# Designing a minibinder for a DUF2129 domain-containing protein

The target is a DUF2129 domain-containing protein from Fructilactobacillus florum.

Target sequence: MSEIPARTELIIGFLNQRSLRQLAKFGDMRYASLKMHYAIMYVNQADEQQQIEKIKQLRGIKSVAVAPTATLAADFAELNQQLSEDSQLS

Starting binder sequence: SDEEELFLAALLALVDRLVPRRFPRISSKSRERILEAVEEAFLRAMEDLGFASPEEVRVEISLKGGILTIRFTDPDGKSRTVRINLKEIAEQ

Here is the predicted structure of the unmutated complex.
């Protein structure tokens, strides 16, 4: 069940759209907010520190943080149960 | 605030993990539209509740019938519930 490589979610503040395009080369970019100027990217946990340092060095990057998703009141087991209840045809 | 942005991005990361499980064939554009809708709903809820800091807010998430329901509850017990029709967006 846990054979999937561990990934780290990074929240990256950027100043402009050019920085965003350069950023996408460093990992799996999932979302970028042009309104709020942040991006969500996965990197391999094994490369986390190296990728953070490389990303911080890019021009136009305001900040890099590891996502605090553990602080959200989310229970994947409960949500999966709700998804099973919603698996009726839609 | 920086704390608000970090909290919002963490919420979006959670939703992004859940969307492909419910909509495995979703296009990248539709997935991004869902995340954008959640972002909009969060910002509106925070404005409506008048919160200065999201660490003071409890967030409860459920997905039923393709409807994502997010409930924000302040320390006083006042809540704001947002419903986003993910099925409708995913079909675009």

All structures and effects described here come from computer prediction, and none has been checked by experiment.

## Mutant 1: R17Q

Arg17, on the binder's first helix, forms a salt bridge with the target's Glu9 and a hydrogen bond to its Thr69. Swapping it for glutamine is predicted to be harmless, and the starting design remains the reference. Gln17 hydrogen-bonds to the target's Glu9 and Tyr42, so neutral polar contacts can apparently stand in for the charged pair.

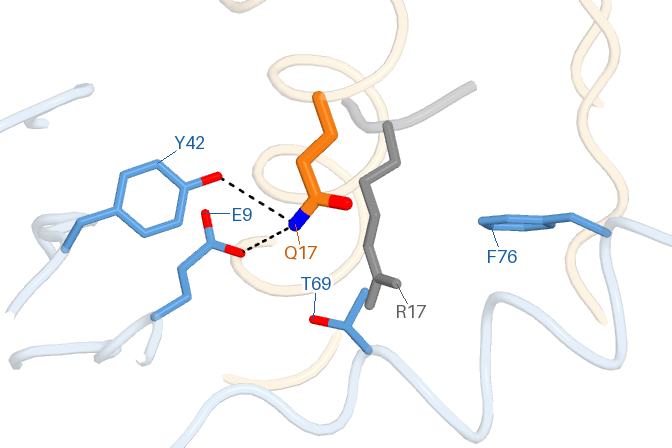
R17Q beside the target's Glu9, Tyr42, Thr69 and Phe76, with the old side chain gray, the new one orange and target residues blue. Throughout, dashed lines are the polar contacts of just the one model drawn; a bond that most other predictions lack is treated as absent in the text.

## Mutant 2: R17K

Lysine keeps the positive charge with which Arg17 engages the target's Glu9. The modelled interaction is about as strong as before, and the reference stands. Lys17 only grazes the target's Tyr42 and Thr69 and makes no salt bridge, another sign that arginine's bridge contributes little.

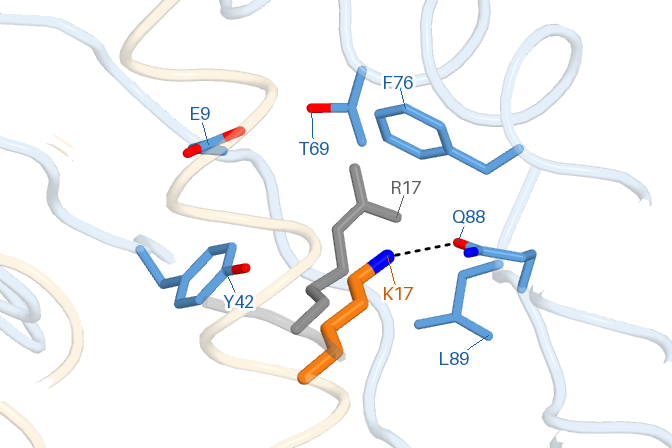
R17K with the target's Glu9, Tyr42, Thr69, Phe76, Gln88 and Leu89.

## Mutant 3: R17Y

An aromatic ring now replaces Arg17 and its polar links to the target's Glu9 and Thr69. The predicted effect is strongly positive, and this mutant becomes the reference.

Tyr17 lies against the target's Thr69 and Ala73. Elsewhere, the binder's Glu39 settles against target Tyr31, its Phe7 leaves target Leu72, and its Asp16 ends up near the like-charged target Glu9. The ring probably covers the small helical side chains better than a flexible, charged residue can.

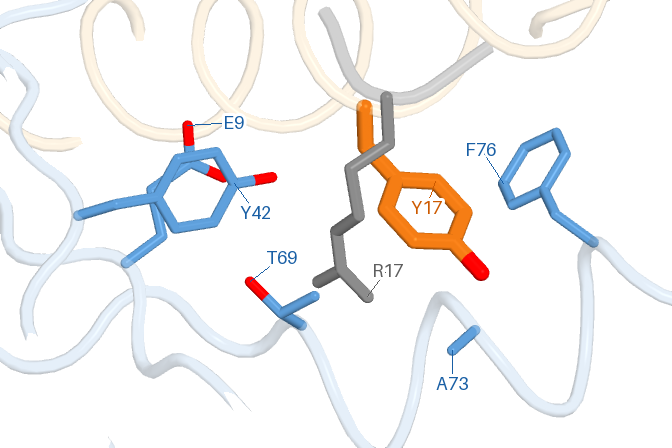
R17Y with the target's Glu9, Tyr42, Thr69, Ala73 and Phe76.

## Mutant 4: L12I

Leu12, on the first helix, rests against Tyr31 and Tyr38 of the target's strands. The isoleucine version outperforms the reference in silico and takes its place. Ile12 touches the same tyrosines, so the contacts alone do not explain the gain. A side chain that branches nearer the backbone may fit the rings more snugly.

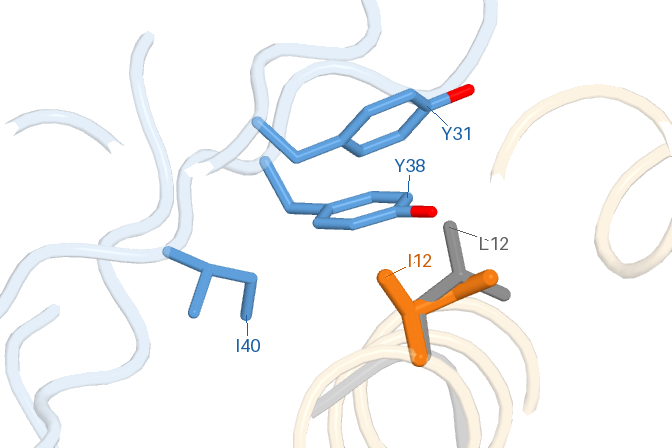
L12I with the target's Tyr31, Tyr38 and Ile40.

## Mutant 5: G66N

Gly66 sits in a binder loop and has no lasting contact with the target. With asparagine there, the predicted effect is neutral, and the edit is not kept. Asn66 also stays clear of the target, which likely accounts for the indifference.

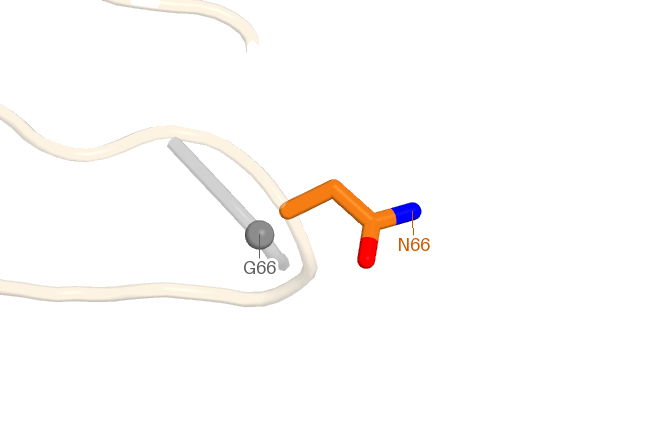
G66N, with the old binder overlaid on the new pose and no target residue near enough to draw.

## Mutant 6: A9V

The binder's Ala9, on the first helix, nestles against the target's Ile11 and Tyr38. Enlarging it to valine makes the modelled interaction weaker, so alanine stays.

Val9 keeps the same partners, and the binder's Ile12 takes over from Ala13 in touching target Ile40. However, the binder's Asp2 and Glu5 lose their salt bridges to target Lys62. The extra bulk probably nudges the helix out of its close fit on the strands.

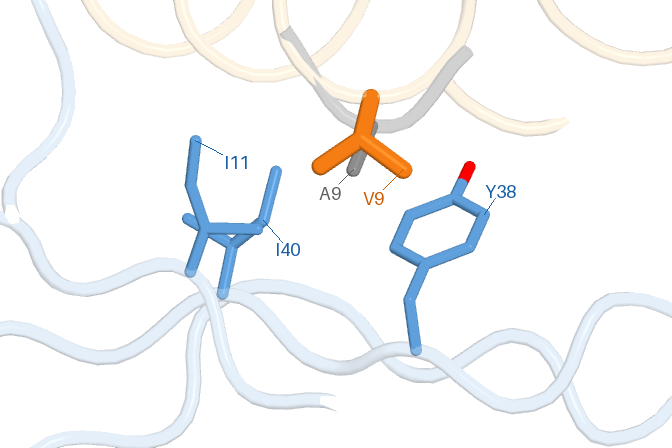
A9V with the target's Ile11, Tyr38 and Ile40.

## Mutant 7: E5R + A13Y + D16E

These edits all fall on the first helix. Glu5 touches the target's Met36 and pairs with its Lys62, Ala13 meets its Glu9 and Ile40, and Asp16 forms a salt bridge with its Arg30. By the model, the mutant is much less likely to bind, and it is set aside.

The binder shifts position. Arg5 lies on target Tyr38, Tyr13 reaches target Glu9, Tyr42, Thr69 and Phe76, and Glu16 retains the bridge. The binder's Tyr17 and Leu18 find new partners, but its Ala9 and Ile12 come away from Tyr38, and no bridge to Lys62 survives. A ring at position 13 may wedge the helix away, although the charge reversal at position 5 could also be responsible.

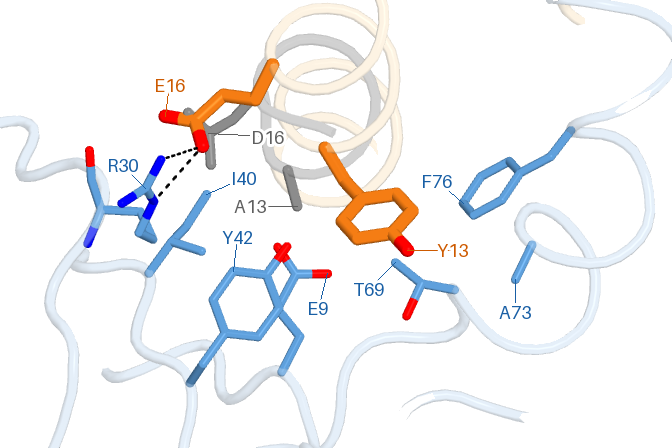
A13Y and D16E with the target's Glu9, Arg30, Ile40, Tyr42, Thr69, Ala73 and Phe76.

## Mutant 8: L8F + P20L + L43M + G66A

On the first helix, Leu8 contacts the target's Met36 and Tyr38, while Pro20 skims its Arg30. Leu43, on the second helix, leans on the target's Lys35 and Met36, and Gly66 has no partner. The combination is predicted to be very harmful and is dropped.

Phe8 and Leu20 meet the same residues as their predecessors, Ala66 touches nothing, and Met43 only brushes the loop that leucine held. A poorer fit around target Met36 is plausible, but no single edit can be blamed.

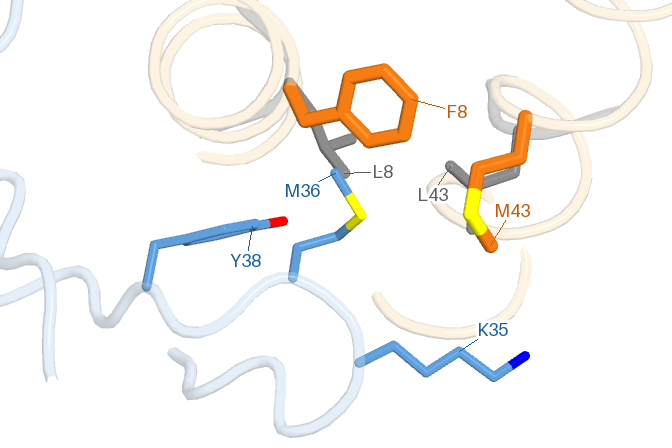
L8F and L43M with the target's Lys35, Met36 and Tyr38.

## Mutant 9: R31A + L35W + L63I

Arg31, on the binder's second helix, lies along the target's Arg30 and hydrogen-bonds to its backbone despite their like charges. The binder's Leu35 touches target Tyr31, and its Leu63, on a strand, has no stable partner. This mutant underperforms badly in silico, leaving the reference unchanged.

Ala31 loses hold of the target, Trp35 stays on Tyr31, and Ile63 just reaches target Leu83. The missing backbone hydrogen bond is a reasonable suspect, as is crowding by tryptophan.

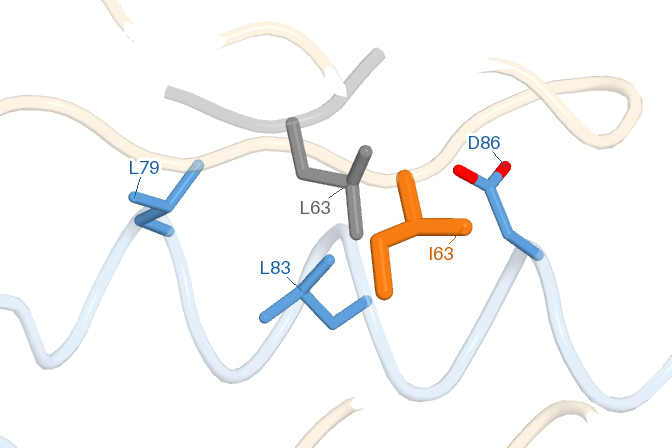
L63I with the target's Leu79, Leu83 and Asp86.

## Mutant 10: D2K + Y17K + P20A

Along the first helix, Asp2 pairs with the target's Lys62, Tyr17 covers its Thr69, and Pro20 lightly meets its Arg30. The predicted effect of changing them together is negative, and none of the edits is kept.

Lys2 and Ala20 make no persistent contact, while Lys17 bridges to target Glu9 and touches target Tyr42. The binder's Glu5 lets go of target Met36 and Lys62, and its Ile12 trades target Tyr38 for Ile40. Losing the tyrosine probably matters, since lysine only matched arginine earlier, and Lys2 may also repel Lys62.

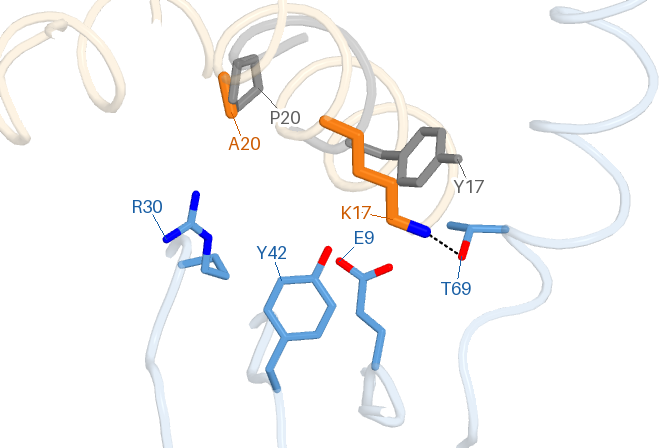
Y17K and P20A with the target's Glu9, Arg30, Tyr42 and Thr69.

## Mutant 11: R22K

Arg22, on the first helix, has no consistent contact with the target. Lysine makes no appreciable difference to the modelled interaction, and the reference is retained. Lys22 is equally unengaged and carries the same charge, so the target presumably sees little change.

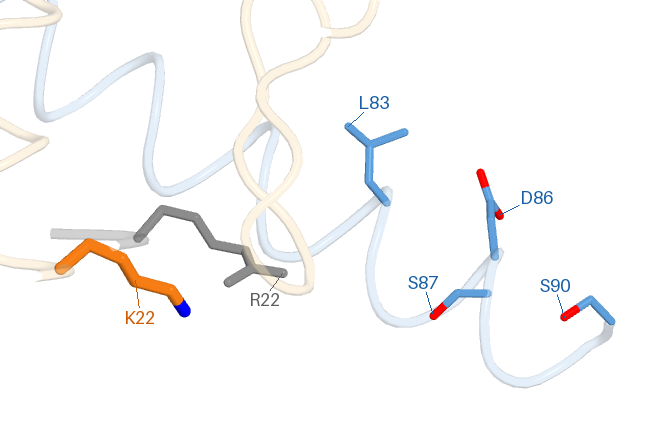
R22K with the target's Leu83, Asp86, Ser87 and Ser90.

## Mutant 12: D16W

The binder's Asp16 lies against the target's Arg30 in a salt bridge, with the target's acidic Glu9 close by. Tryptophan here is predicted to be severely harmful and is not adopted. The model cannot place this binder reliably, so no new contacts can be read. Losing the bridge, forcing a large ring into a charged site, or both could explain the result.

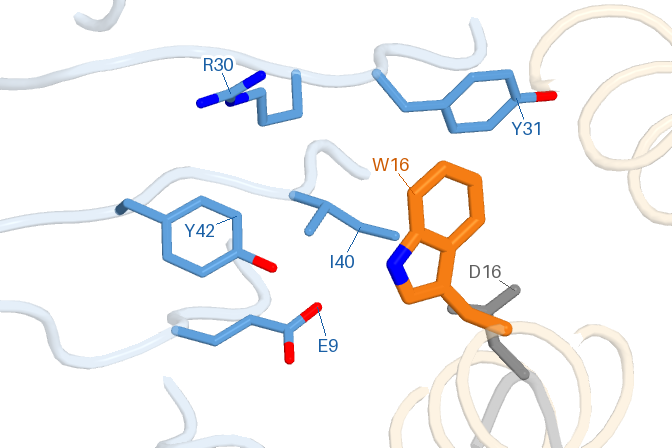
D16W with the target's Glu9, Arg30, Tyr31, Ile40 and Tyr42.

## Mutant 13: E5H + I12W + L18Y + R31Q

In the reference, Glu5 contacts the target's Met36 and Lys62, Ile12 its Tyr31 and Tyr38, and Arg31 its Arg30. Leu18 has no regular partner. With all of them replaced, the modelled interaction gets far weaker, and the mutant is discarded.

Again the binder's placement is too uncertain to interpret. Tryptophan may be too large for position 12, but the edits also remove the residues that held Lys62 and the backbone of Arg30, so the cause remains open.

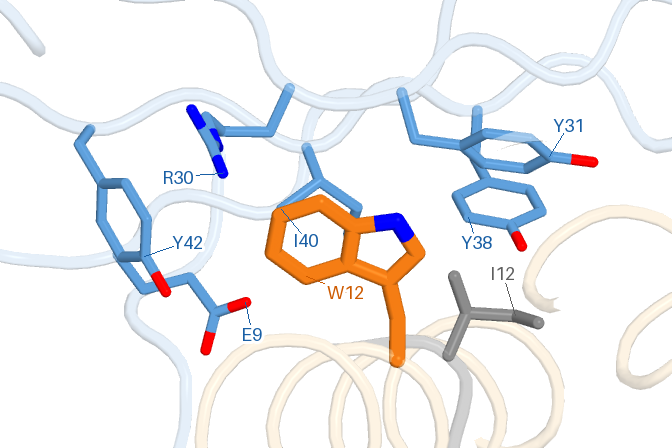
I12W with the target's Glu9, Arg30, Tyr31, Tyr38, Ile40 and Tyr42.

## Mutant 14: D2F + I12V + Y17Q + E36D

The binder's Asp2 pairs with target Lys62, Ile12 sits on target Tyr31 and Tyr38, and Tyr17 rests on target Thr69. Glu36, on the second helix, also touches Tyr31. This mutant is more likely to bind, by the model, and becomes the reference.

The binder moves to a new position. Phe2 meets target Ser63, Val12 keeps both tyrosines, and Asp36 hydrogen-bonds to Tyr31 as the binder's Glu39 gives up that bond. Gln17 lies against target Thr69 and Ala70, hydrogen-bonding to Glu9 and to the backbone of Pro68 and Ala70. The binder's Arg21 also bonds to the Ala70 backbone, and its Leu14 moves from target Leu72 to Ala70.

Glutamine was neutral in mutant 1, so any benefit from it probably depends on the new surroundings. The gain belongs to the set as a whole.

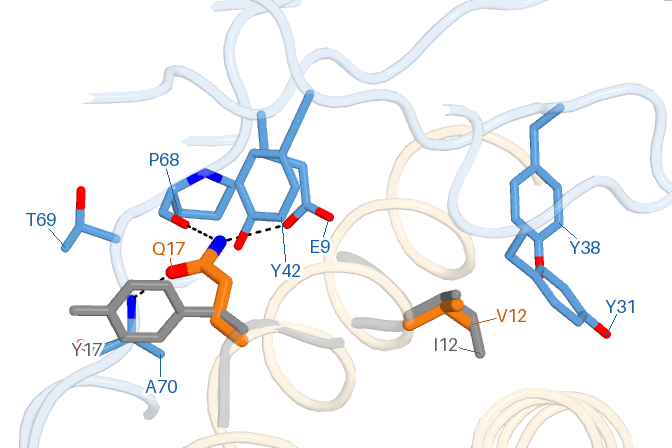
Y17Q and I12V with the target's Glu9, Tyr31, Tyr38, Tyr42, Pro68, Thr69 and Ala70, with the old binder overlaid on the new pose.

## Mutant 15: E5M + F7R + A10Q

On the first helix, Glu5 now touches the target's Met36, Phe7 its Leu83, and Ala10 its Pro68. Together these edits are predicted to be helpful, and all are carried into a new reference.

Met5 lies on target Tyr38, Gln10 spans target Ile11 and Pro68, and Arg7 has no fixed partner. The binder's Glu4 picks up Met36, and its Leu6 gains Ile11. Fuller coverage of the hydrophobic strand surface may outweigh the lost Leu83 contact, though the edits cannot be judged separately.

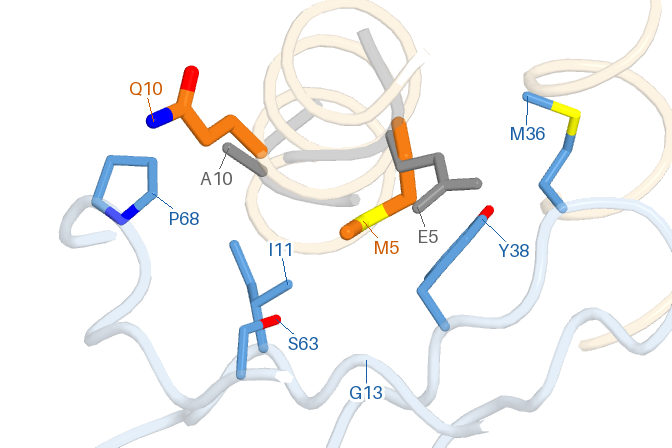
E5M and A10Q with the target's Ile11, Gly13, Met36, Tyr38, Ser63 and Pro68, with the old binder overlaid on the new pose.

## Mutant 16: D16E + L18K + E39D + L63Y

The binder's Asp16 bridges to target Arg30, Leu18 grazes target Ala70, Glu39 hydrogen-bonds to target Ser33 and Tyr38, and Leu63 is unengaged. The mutant underperforms in silico, so the reference holds.

Glu16 keeps the bridge and adds a hydrogen bond to target Tyr42, while Asp39 preserves its bonds. Lys18 reaches the target's Ala74 backbone, Asp75 and Phe76, and Tyr63 also meets Phe76. These contacts do not explain the decline, a reminder that touching more of the target need not improve a design.

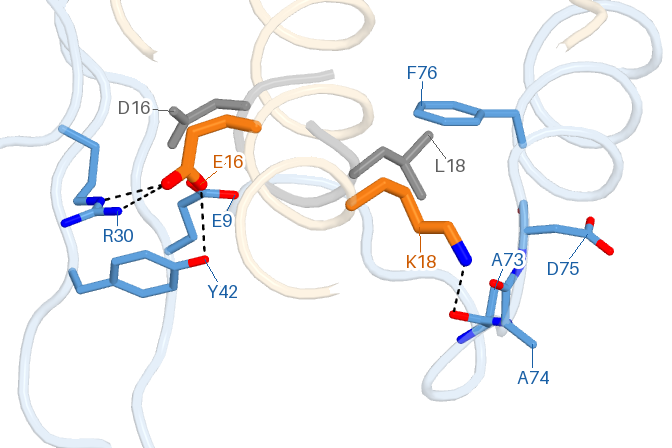
D16E and L18K with the target's Glu9, Arg30, Tyr42, Ala73, Ala74, Asp75 and Phe76.

## The best design

Mutant 15 is the best overall, far outperforming the start in silico with a confidently predicted interface. Relative to the starting binder, it carries D2F + E5M + F7R + A10Q + L12V + R17Q + E36D.

Final binder sequence: SFEEMLRLAQLVALVDQLVPRRFPRISSKSRERILDAVEEAFLRAMEDLGFASPEEVRVEISLKGGILTIRFTDPDGKSRTVRINLKEIAEQ

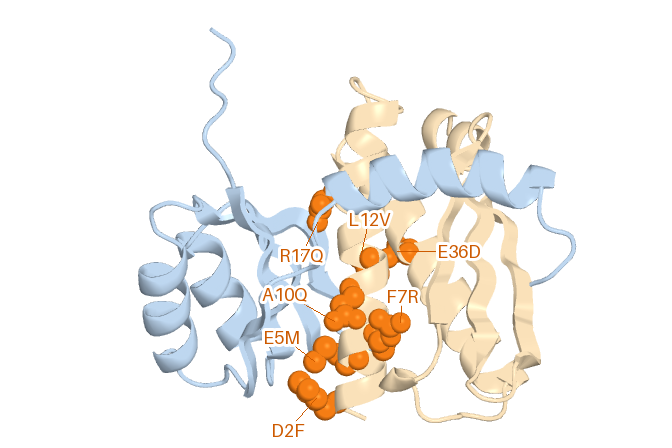
The final complex, with the target pale blue, the binder pale orange and side chains that differ from the start as orange spheres.

## What this target wants from a binder

The predictions favor a first helix seated closely on the target's Ile11, Tyr31, Tyr38 and Ile40. That means alanine at binder position 9, probably a small residue at 13, and a compact, branched side chain at 12: isoleucine, or valine in the final combination. Met5, Leu6, Leu8 and Gln10 extend this surface.

Around it, the predictions favor an acid at binder position 16, facing target Arg30. Position 17 does best when it engages the target around Thr69, either with tyrosine or, in the shifted arrangement, with glutamine bonding to the backbone. Positive charge there offers no predicted advantage.

The favored second helix places Arg31 by the backbone of target Arg30, Leu35 and Asp36 on Tyr31, Glu39 by Ser33 and Tyr38, and Leu43 on Lys35 and Met36, although none of these was tested alone. The swaps tried singly at binder positions 22 and 66 make little difference. The predictions argue against valine at 9 and tryptophan at 16 and, less certainly because those edits came in groups, against large rings at 8, 12, 13 and 35.